# Reading an antibody interface with a bacterial ABM domain protein

The target is a bacterial ABM domain-containing protein: MSAKYSNVVRFMVKPGMNDAFEKAVHSGGGLHNGELHQVFIKTGDRSYCGWSFWESEEAMVAARPELIEYLDTCREYLEEISPELGVTDPVSGPVIHDISRD

The starting binder is an antibody Fv: VH: EVQLVESGGGLVKPGGSLRLSCAASGFDFSKFAMHWVRQTPEKRLEWVATITGTLGLTYFPDSVKGRFTISRDNAKNSLYLQMNSLRAEDTAVYYCARDKYANFPFDRIIFDVWGQGTTVTVSS VL: DIVMTQTPLSLSVTPGQPASISCKSSQRISYKSKSLGLNWYLQKPGQSPQLLIYYDSKRASGVPDRFSGSGSGTDFTLKISRVEAEDVGVYYCMQGLYFPLTFGGGTKVEIK

The predicted pose of the binder on its target:
Amino acid sequence: MSAKYSNVVRFMVKPGMNDAFEKAVHSGGGLHNGELHQVFIKTGDRSYCGWSFWESEEAMVAARPELIEYLDTCREYLEEISPELGVTDPVSGPVIHDISRD
Amino acid sequence: EVQLVESGGGLVKPGGSLRLSCAASGFDFSKFAMHWVRQTPEKRLEWVATITGTLGLTYFPDSVKGRFTISRDNAKNSLYLQMNSLRAEDTAVYYCARDKYANFPFDRIIFDVWGQGTTVTVSS
Amino acid sequence: DIVMTQTPLSLSVTPGQPASISCKSSQRISYKSKSLGLNWYLQKPGQSPQLLIYYDSKRASGVPDRFSGSGSGTDFTLKISRVEAEDVGVYYCMQGLYFPLTFGGGTKVEIK
Repeated sequence: MSAKYSNVVRFMVKPGMNDAFEKAVHSGGGLHNGELHQVFIKTGDRSYCGWSFWESEEAMVAARPELIEYLDTCREYLEEISPELGVTDPVSGPVIHDISRD
Repeated sequence: EVQLVESGGGLVKPGGSLRLSCAASGFDFSKFAMHWVRQTPEKRLEWVATITGTLGLTYFPDSVKGRFTISRDNAKNSLYLQMNSLRAEDTAVYYCARDKYANFPFDRIIFDVWGQGTTVTVSS
Repeated sequence: DIVMTQTPLSLSVTPGQPASISCKSSQRISYKSKSLGLNWYLQKPGQSPQLLIYYDSKRASGVPDRFSGSGSGTDFTLKISRVEAEDVGVYYCMQGLYFPLTFGGGTKVEIK
């Protein structure tokens, strides 16, 4: 099934908290209802990016309580990115190109 | 300085319509979810509408769903509430409010900036 | 819908004395063990509401440390360690997790 919507959330972990954050990510539950794929990547010394693919925009927003609960499990390891963002820096949008091998 | 300024309130008869405006300044308006909250004559606070920044999705309580429409014009830094089929129980001071963080839907809604309010009176 | 019930409805406090306001939600607004779901607002006479506390216990910018929030499950408390004249107004709790977003009925605080 092809995803119709996607989000990327950037995080900065507090000094010394990388392992705790990664453990929390690994201990997270499976996919949320309407979520088709989820990837976390390390993008720098204390920076990470969570990437999710959804059936629809509506499915992503319907998962909001679960997304916030997941954030709450790791919030203590996270550094404020800016006053306007808090601990999460998200972008999202419709999928405009999706190519997979097989 | 972050500011929100409401306008467009007034006296209207039951069944009538009214459009409220909220002018925003001092922040990147297009990135924030924006809200309308009303305060009844009994001083109860009641959430009325939410519009997301980038997604444009809208949310309403059952009490106003189908009668009220929320919209925004990001080029003009303006938020709107179109109120139709007005009832006496819609009489209130209407506030626009900004979410604290530009991160909807990834965190809770926290109303950190409020306008001064505009009064809507629905009376025969 | 989540009902937020505040007590007391009004409170008359001698200046310098503590005050305590309760807010109870009809269901959990903090999933599982985390207690981060509650906001508190103060509306001073003639003013718009202003954010006082968020994430149950974090003070908004410029809020004096005599204000503290706490909570567990469905039971939340705002405390003022020593009430001052500028603390007069109506206090509201609010949950921002589930739609519809809901407020408590308010607690009026006065100086006697």

Numbering is sequential along each chain and follows no antibody scheme. Binder residues are marked heavy or light, and all others belong to the target.

The site includes a helical stretch from E57 to E76, loop residues from P83 to T88, and the strand residues Y5, N7, V9 and P90. CDR-H3 reaches all three regions, while the light chain lies along the helical stretch. The structures and binding effects described here are a prediction model's plausible estimates, and none has been measured. Each mutant is built on the running best, initially the starting binder.

## CDR-H3 and the target loop around E84

The first mutant is heavy K100V + heavy A102K. The original lysine only grazes P83 and E84, while the alanine shares a backbone hydrogen bond with E84. Judged against the running best, the predicted effect on binding is a large reduction. No reliable bound structure emerges, so contacts cannot explain the loss, and both mutations are dropped.

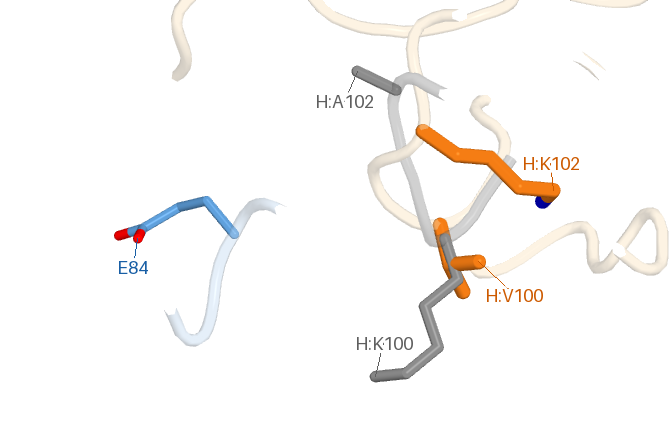
Heavy A102K and heavy K100V near target E84, with old side chains gray, new ones orange and the target blue. These views use one predicted model apiece and draw its polar contacts as dashes; the text goes by what most predictions agree on, which may be fewer bonds.

In heavy Y101I + heavy N103M + heavy F106I, the outgoing tyrosine rests on P83, L85 and G86. The asparagine hydrogen-bonds to T88 and the L85 backbone, and the phenylalanine sits among N7, V9, L67 and P90. In this variant, the modelled interaction is greatly weakened. The pose is again too uncertain to assign blame, and the starting binder stays.

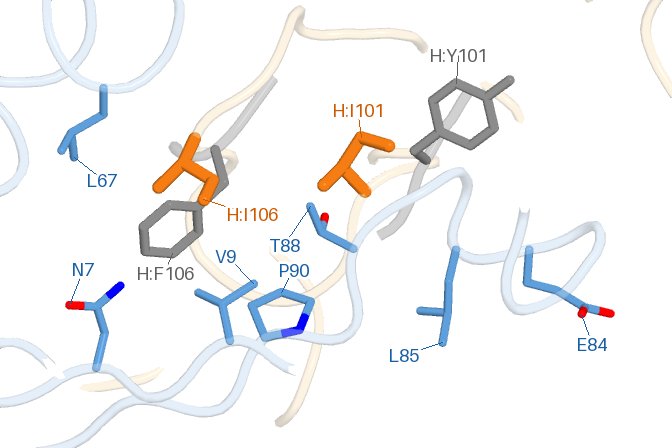
Heavy F106I and heavy Y101I with target N7, V9, L67, L85 and P90.

Heavy Y101H + heavy N103S + light Y98H revisits the same loop contacts and changes a CDR-L3 tyrosine lying against P65. If these mutations go ahead, the running best is expected to remain much the better binder, so it is kept. Smaller side chains might cover the loop poorly, but there is no dependable structure to check this against.

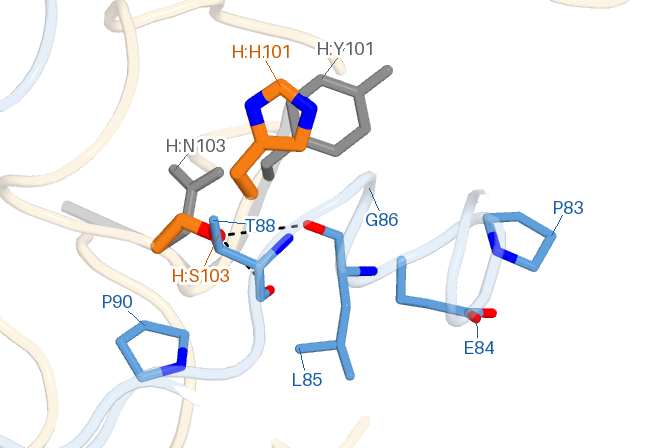
Heavy Y101H and heavy N103S beside target P83 to G86, T88 and P90.

## CDR-H2 and the tip of CDR-H3

Heavy L57Y + heavy Y101T + light Y31G alters a leucine touching E57 and V61, the loop-facing tyrosine, and a CDR-L1 tyrosine against E69. With these mutations, the binder is predicted to hold the target less firmly, and they are discarded. Heavy Y57 keeps the leucine's partners, but heavy T101 has no lasting contact and light G31 only brushes the helix. Losing aromatic surface at both positions is a plausible cause.

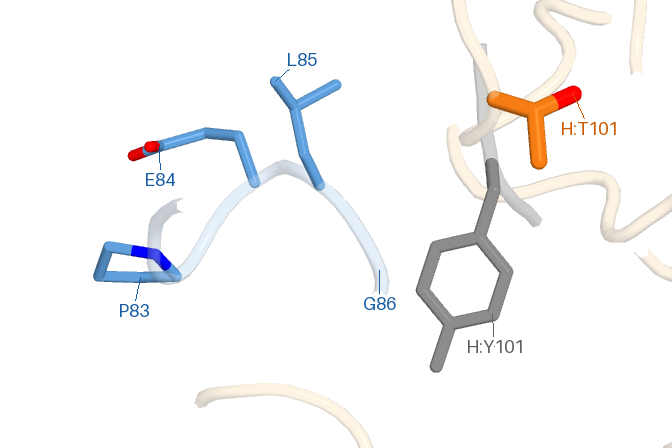
Heavy Y101T beside target P83, E84, L85 and G86.

Next comes heavy L55E + heavy N103S + heavy P105L. The leucine touches Y5 and E57, the asparagine bonds to the target loop, and the proline meets M60 and R64. Assuming the binder acquires these mutations, the complex is computed to be about as stable as before, and the running best stands. Heavy E55 hydrogen-bonds to S92, heavy L105 touches M60 and V61, and heavy S103 loses the asparagine's bonds. Gains and losses may cancel.

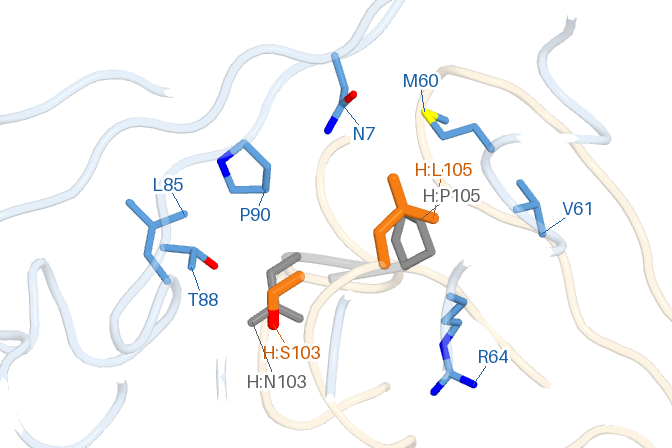
Heavy P105L and heavy N103S with target M60, V61, R64, L85 and T88.

Heavy F104W + heavy F106M replaces one phenylalanine against V61 and R64 and another in the pocket lined by N7, V9, L67 and P90. The predicted effect on binding is an improvement, and this mutant becomes the running best. Heavy W104 keeps the same partners, while heavy M106 gives up N7 and reaches T88. The broader indole may cover the helix better, or the flexible methionine may settle more easily, but their contributions cannot be separated here.

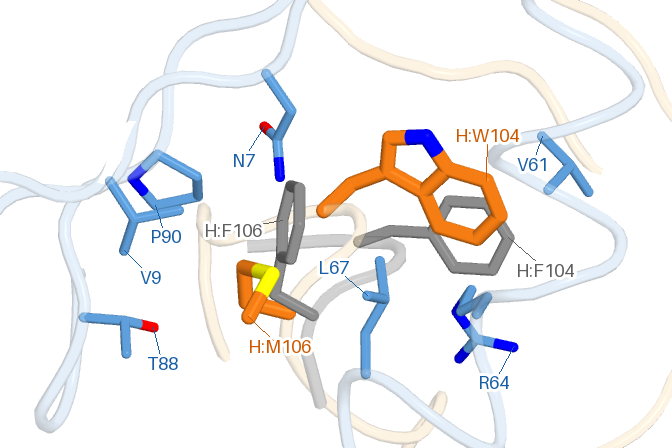
Heavy F106M and heavy F104W among target V9, V61, R64, L67, T88 and P90.

## The helical face and its edges

Heavy D28H + heavy Y101K + heavy R108H changes an aspartate skimming E84, the tyrosine on L85 and G86, and an arginine that salt-bridges D72 close to the like-charged R75. In this variant, the predicted interaction is weakened, so nothing carries forward. Heavy H28 still skims E84, heavy K101 touches only G86, and heavy H108 hydrogen-bonds to D72. Losing the salt bridge and loop coverage probably outweighs any relief from repulsion.

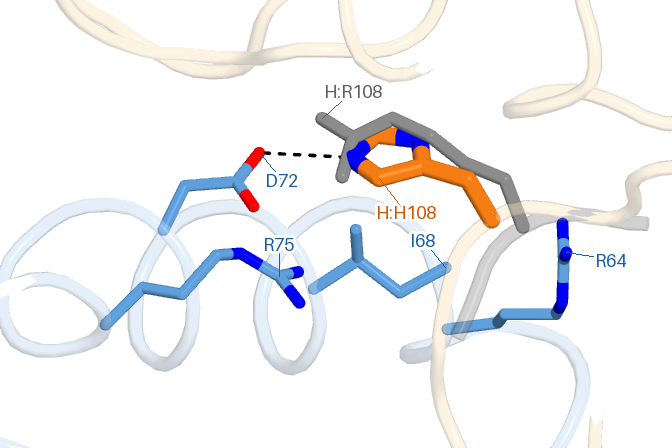
Heavy R108H with target R64, I68, D72 and R75.

Heavy L55E + heavy W104F exchanges the leucine on Y5 and the tryptophan on V61 and R64. If this pair goes ahead, the running best is expected to be the better binder, and it stays. Heavy E55 now lies against P94, and heavy F104 keeps R64 but loses V61. The smaller ring may cover too little, although the added charge could also contribute.

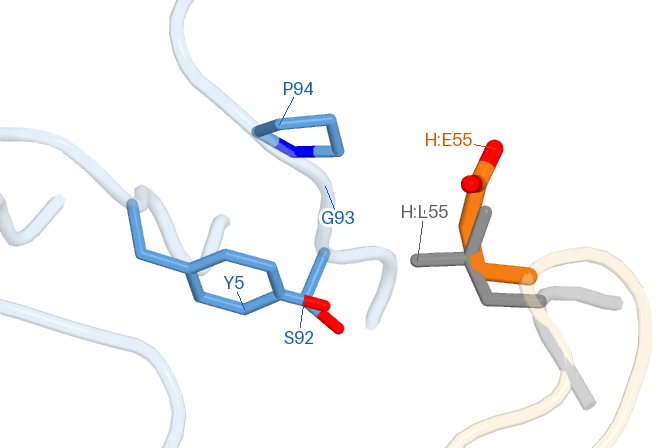
Heavy L55E near target Y5, S92, G93 and P94.

In heavy L57Y + heavy P105L + light L36Y, the outgoing heavy leucine touches E57, the proline meets M60 and R64, and the light leucine touches D72. With these mutations, the modelled binder holds the target more firmly and becomes the running best. Heavy Y57 rests on V61, heavy L105 extends to L67, and light Y36 spans D72 and R75. Elsewhere, light R28 gains a salt bridge with E69. Larger side chains plausibly fill space along the helices. Both heavy mutations appeared earlier in mutants that brought no gain, so a grouped result is no verdict on each member.

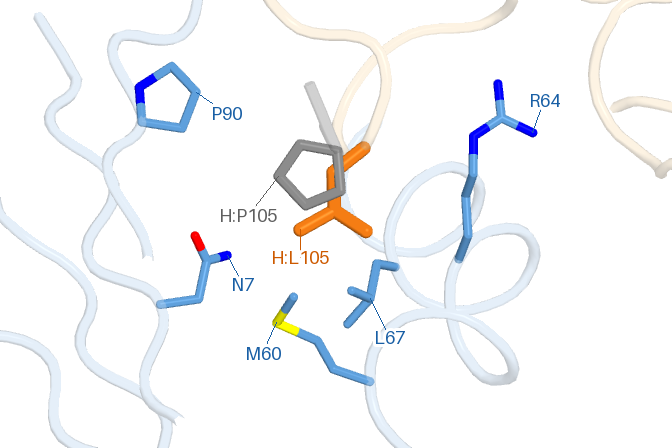
Heavy P105L among target N7, M60, R64, L67 and P90.

Heavy L55G + heavy A102Y + light I29L changes the leucine on Y5, the alanine bonded to E84, and an isoleucine just within reach of E69. Assuming the binder acquires them, the predicted complex is about as stable as before, and they are not retained. Heavy G55 and light L29 make no persistent contact. Heavy Y102 keeps the backbone bond and leans on E84 and L85, suggesting that this position has room for a large side chain.

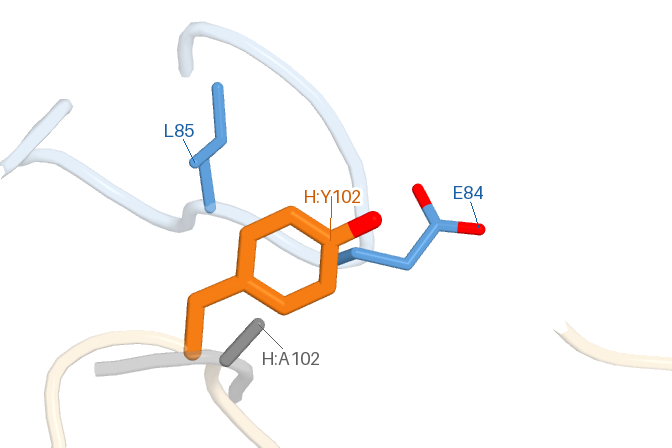
Heavy A102Y beside target E84 and L85.

## Around target R64, E69 and R75

Light G96K adds a side chain to a CDR-L3 glycine whose backbone hydrogen-bonds to R64. Its computed effect on binding is a large reduction, so the glycine stays. The backbone bond survives, but the lysine puts a positive charge beside R64, and heavy N103 loses its bond to T88. This mutation is tested alone, so the loss belongs to it, probably through repulsion and perhaps crowding.

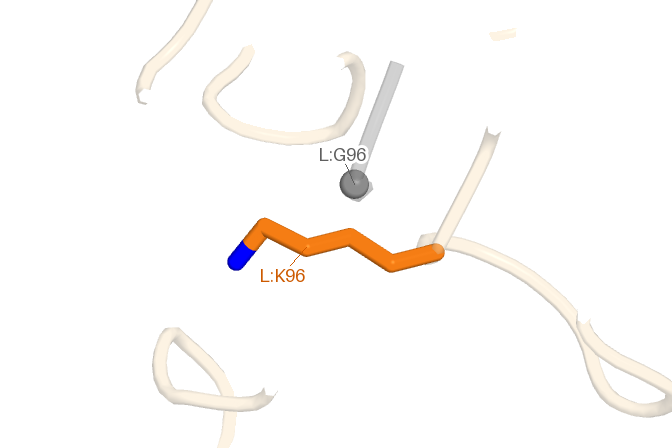
Light G96K, with no target residue near enough to be drawn.

Heavy Y59V + heavy D107Y replaces a tyrosine on V61 and an aspartate that salt-bridges R75 and bonds to R64 through its backbone. In this variant, the modelled interaction is weakened, and the pair is dropped. Heavy V59 falls out of contact. Heavy Y107 reaches L71 and T88 and hydrogen-bonds to the L85 and V87 backbones, which apparently fails to repay the lost salt bridge and V61 contact.

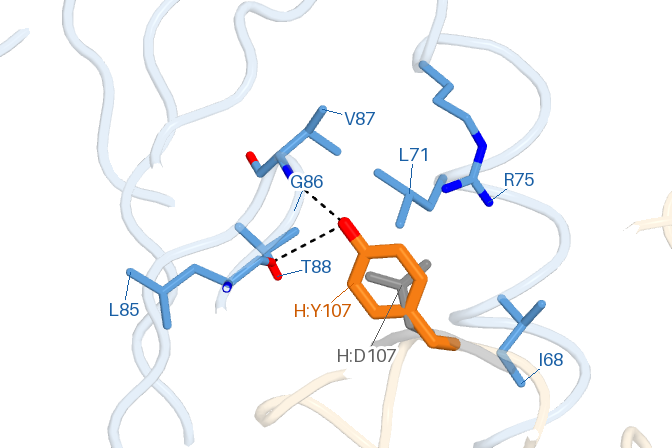
Heavy D107Y with target L71, R75, L85, V87 and T88.

Heavy W104F + light Y31K alters the tryptophan on V61 and R64 and a tyrosine now spread over E69, D72 and T73. If these go ahead, the running best is expected to be roughly matched, so it remains. Heavy F104 again loses V61, light K31 touches only E69, and light Y98 gains a hydrogen bond to E69. Lysine may suit this acidic patch well enough to compensate, or the tryptophan's advantage may be small here.

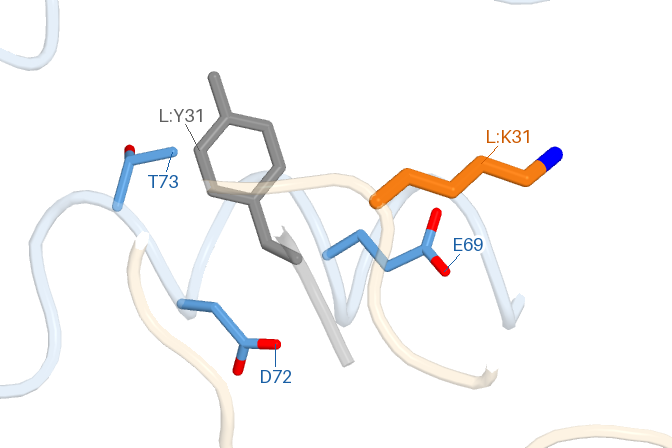
Light Y31K beside target E69, D72 and T73.

Heavy W104E + heavy I109E + light L97F changes residues surrounding R64. The tryptophan and isoleucine lie against it, while the leucine bonds to it through the backbone and touches P65, I68 and E69. With these mutations, the binder is predicted to hold the target far less firmly, and none is kept. Light F97 preserves its contacts and heavy E109 salt-bridges R64, but heavy E104 disengages and heavy N103 loses T88 and P90. Charge pairing seems a poor substitute for nonpolar cover around this arginine, perhaps because stripping water from carboxylates is costly.

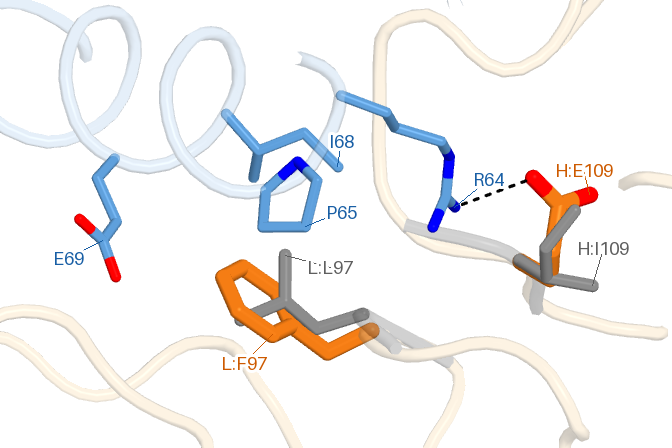
Light L97F and heavy I109E with target R64, P65, I68 and E69.

## The pocket between strands and helix

Heavy M106Y replaces the methionine lying among V9, L67, T88 and P90. Assuming the binder acquires it, the complex is predicted to be more stable, and the mutation is kept. Heavy Y106 hydrogen-bonds to N7, trades L67 for L71 and retains the other partners. Tyrosine probably suits this mixed pocket because its ring fills nonpolar space while its hydroxyl can satisfy a polar neighbour.

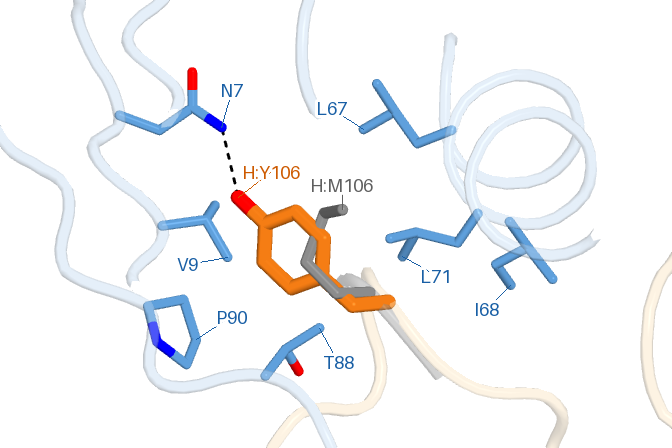
Heavy M106Y among target N7, V9, L67, L71, T88 and P90.

## The whole interface

The overall best carries heavy L57Y + heavy F104W + heavy P105L + heavy F106Y + light L36Y. It is predicted to bind far better than the starting binder, with a confidently modelled interface.

Its sequence is: VH: EVQLVESGGGLVKPGGSLRLSCAASGFDFSKFAMHWVRQTPEKRLEWVATITGTLGYTYFPDSVKGRFTISRDNAKNSLYLQMNSLRAEDTAVYYCARDKYANWLYDRIIFDVWGQGTTVTVSS VL: DIVMTQTPLSLSVTPGQPASISCKSSQRISYKSKSYGLNWYLQKPGQSPQLLIYYDSKRASGVPDRFSGSGSGTDFTLKISRVEAEDVGVYYCMQGLYFPLTFGGGTKVEIK

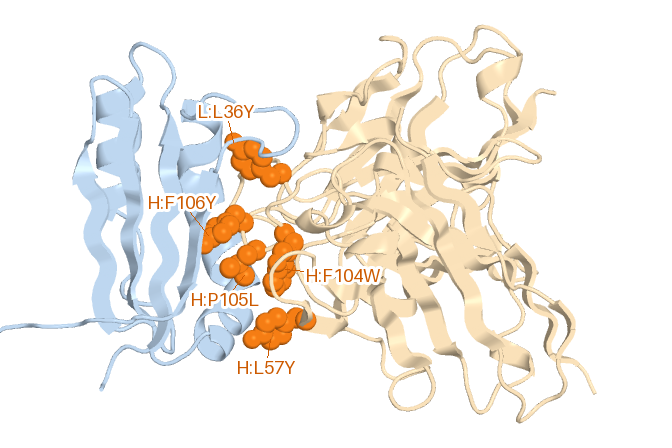
The whole final complex, with the target pale blue, the binder pale orange and side chains that differ from the start as orange spheres.

The predictions favor a CDR-H3 tip with substantial, mostly nonpolar side chains: an aromatic at heavy 104 over V61 and R64, leucine at heavy 105 toward M60 and L67, and tyrosine at heavy 106 reaching N7. Tyrosines at heavy 57 and light 36 extend coverage of the helical face. Of these choices, only heavy Y106 shows its benefit in isolation.

Around that core, the predictions favor keeping heavy Y101 against the target loop, the heavy A102 backbone bond to E84, and the salt bridges from heavy D107 to R75 and heavy R108 to D72, though this evidence comes from grouped mutations. Heavy N103 supplies hydrogen bonds but can give way to serine in one combination, and the side chains at heavy 55 and light 29 look less important.

The clearest thing to avoid is lysine at light 96, beside R64, where the predictions favor glycine. They also disfavor surrounding R64 with glutamates in place of nonpolar side chains, or giving up several aromatic contacts at once.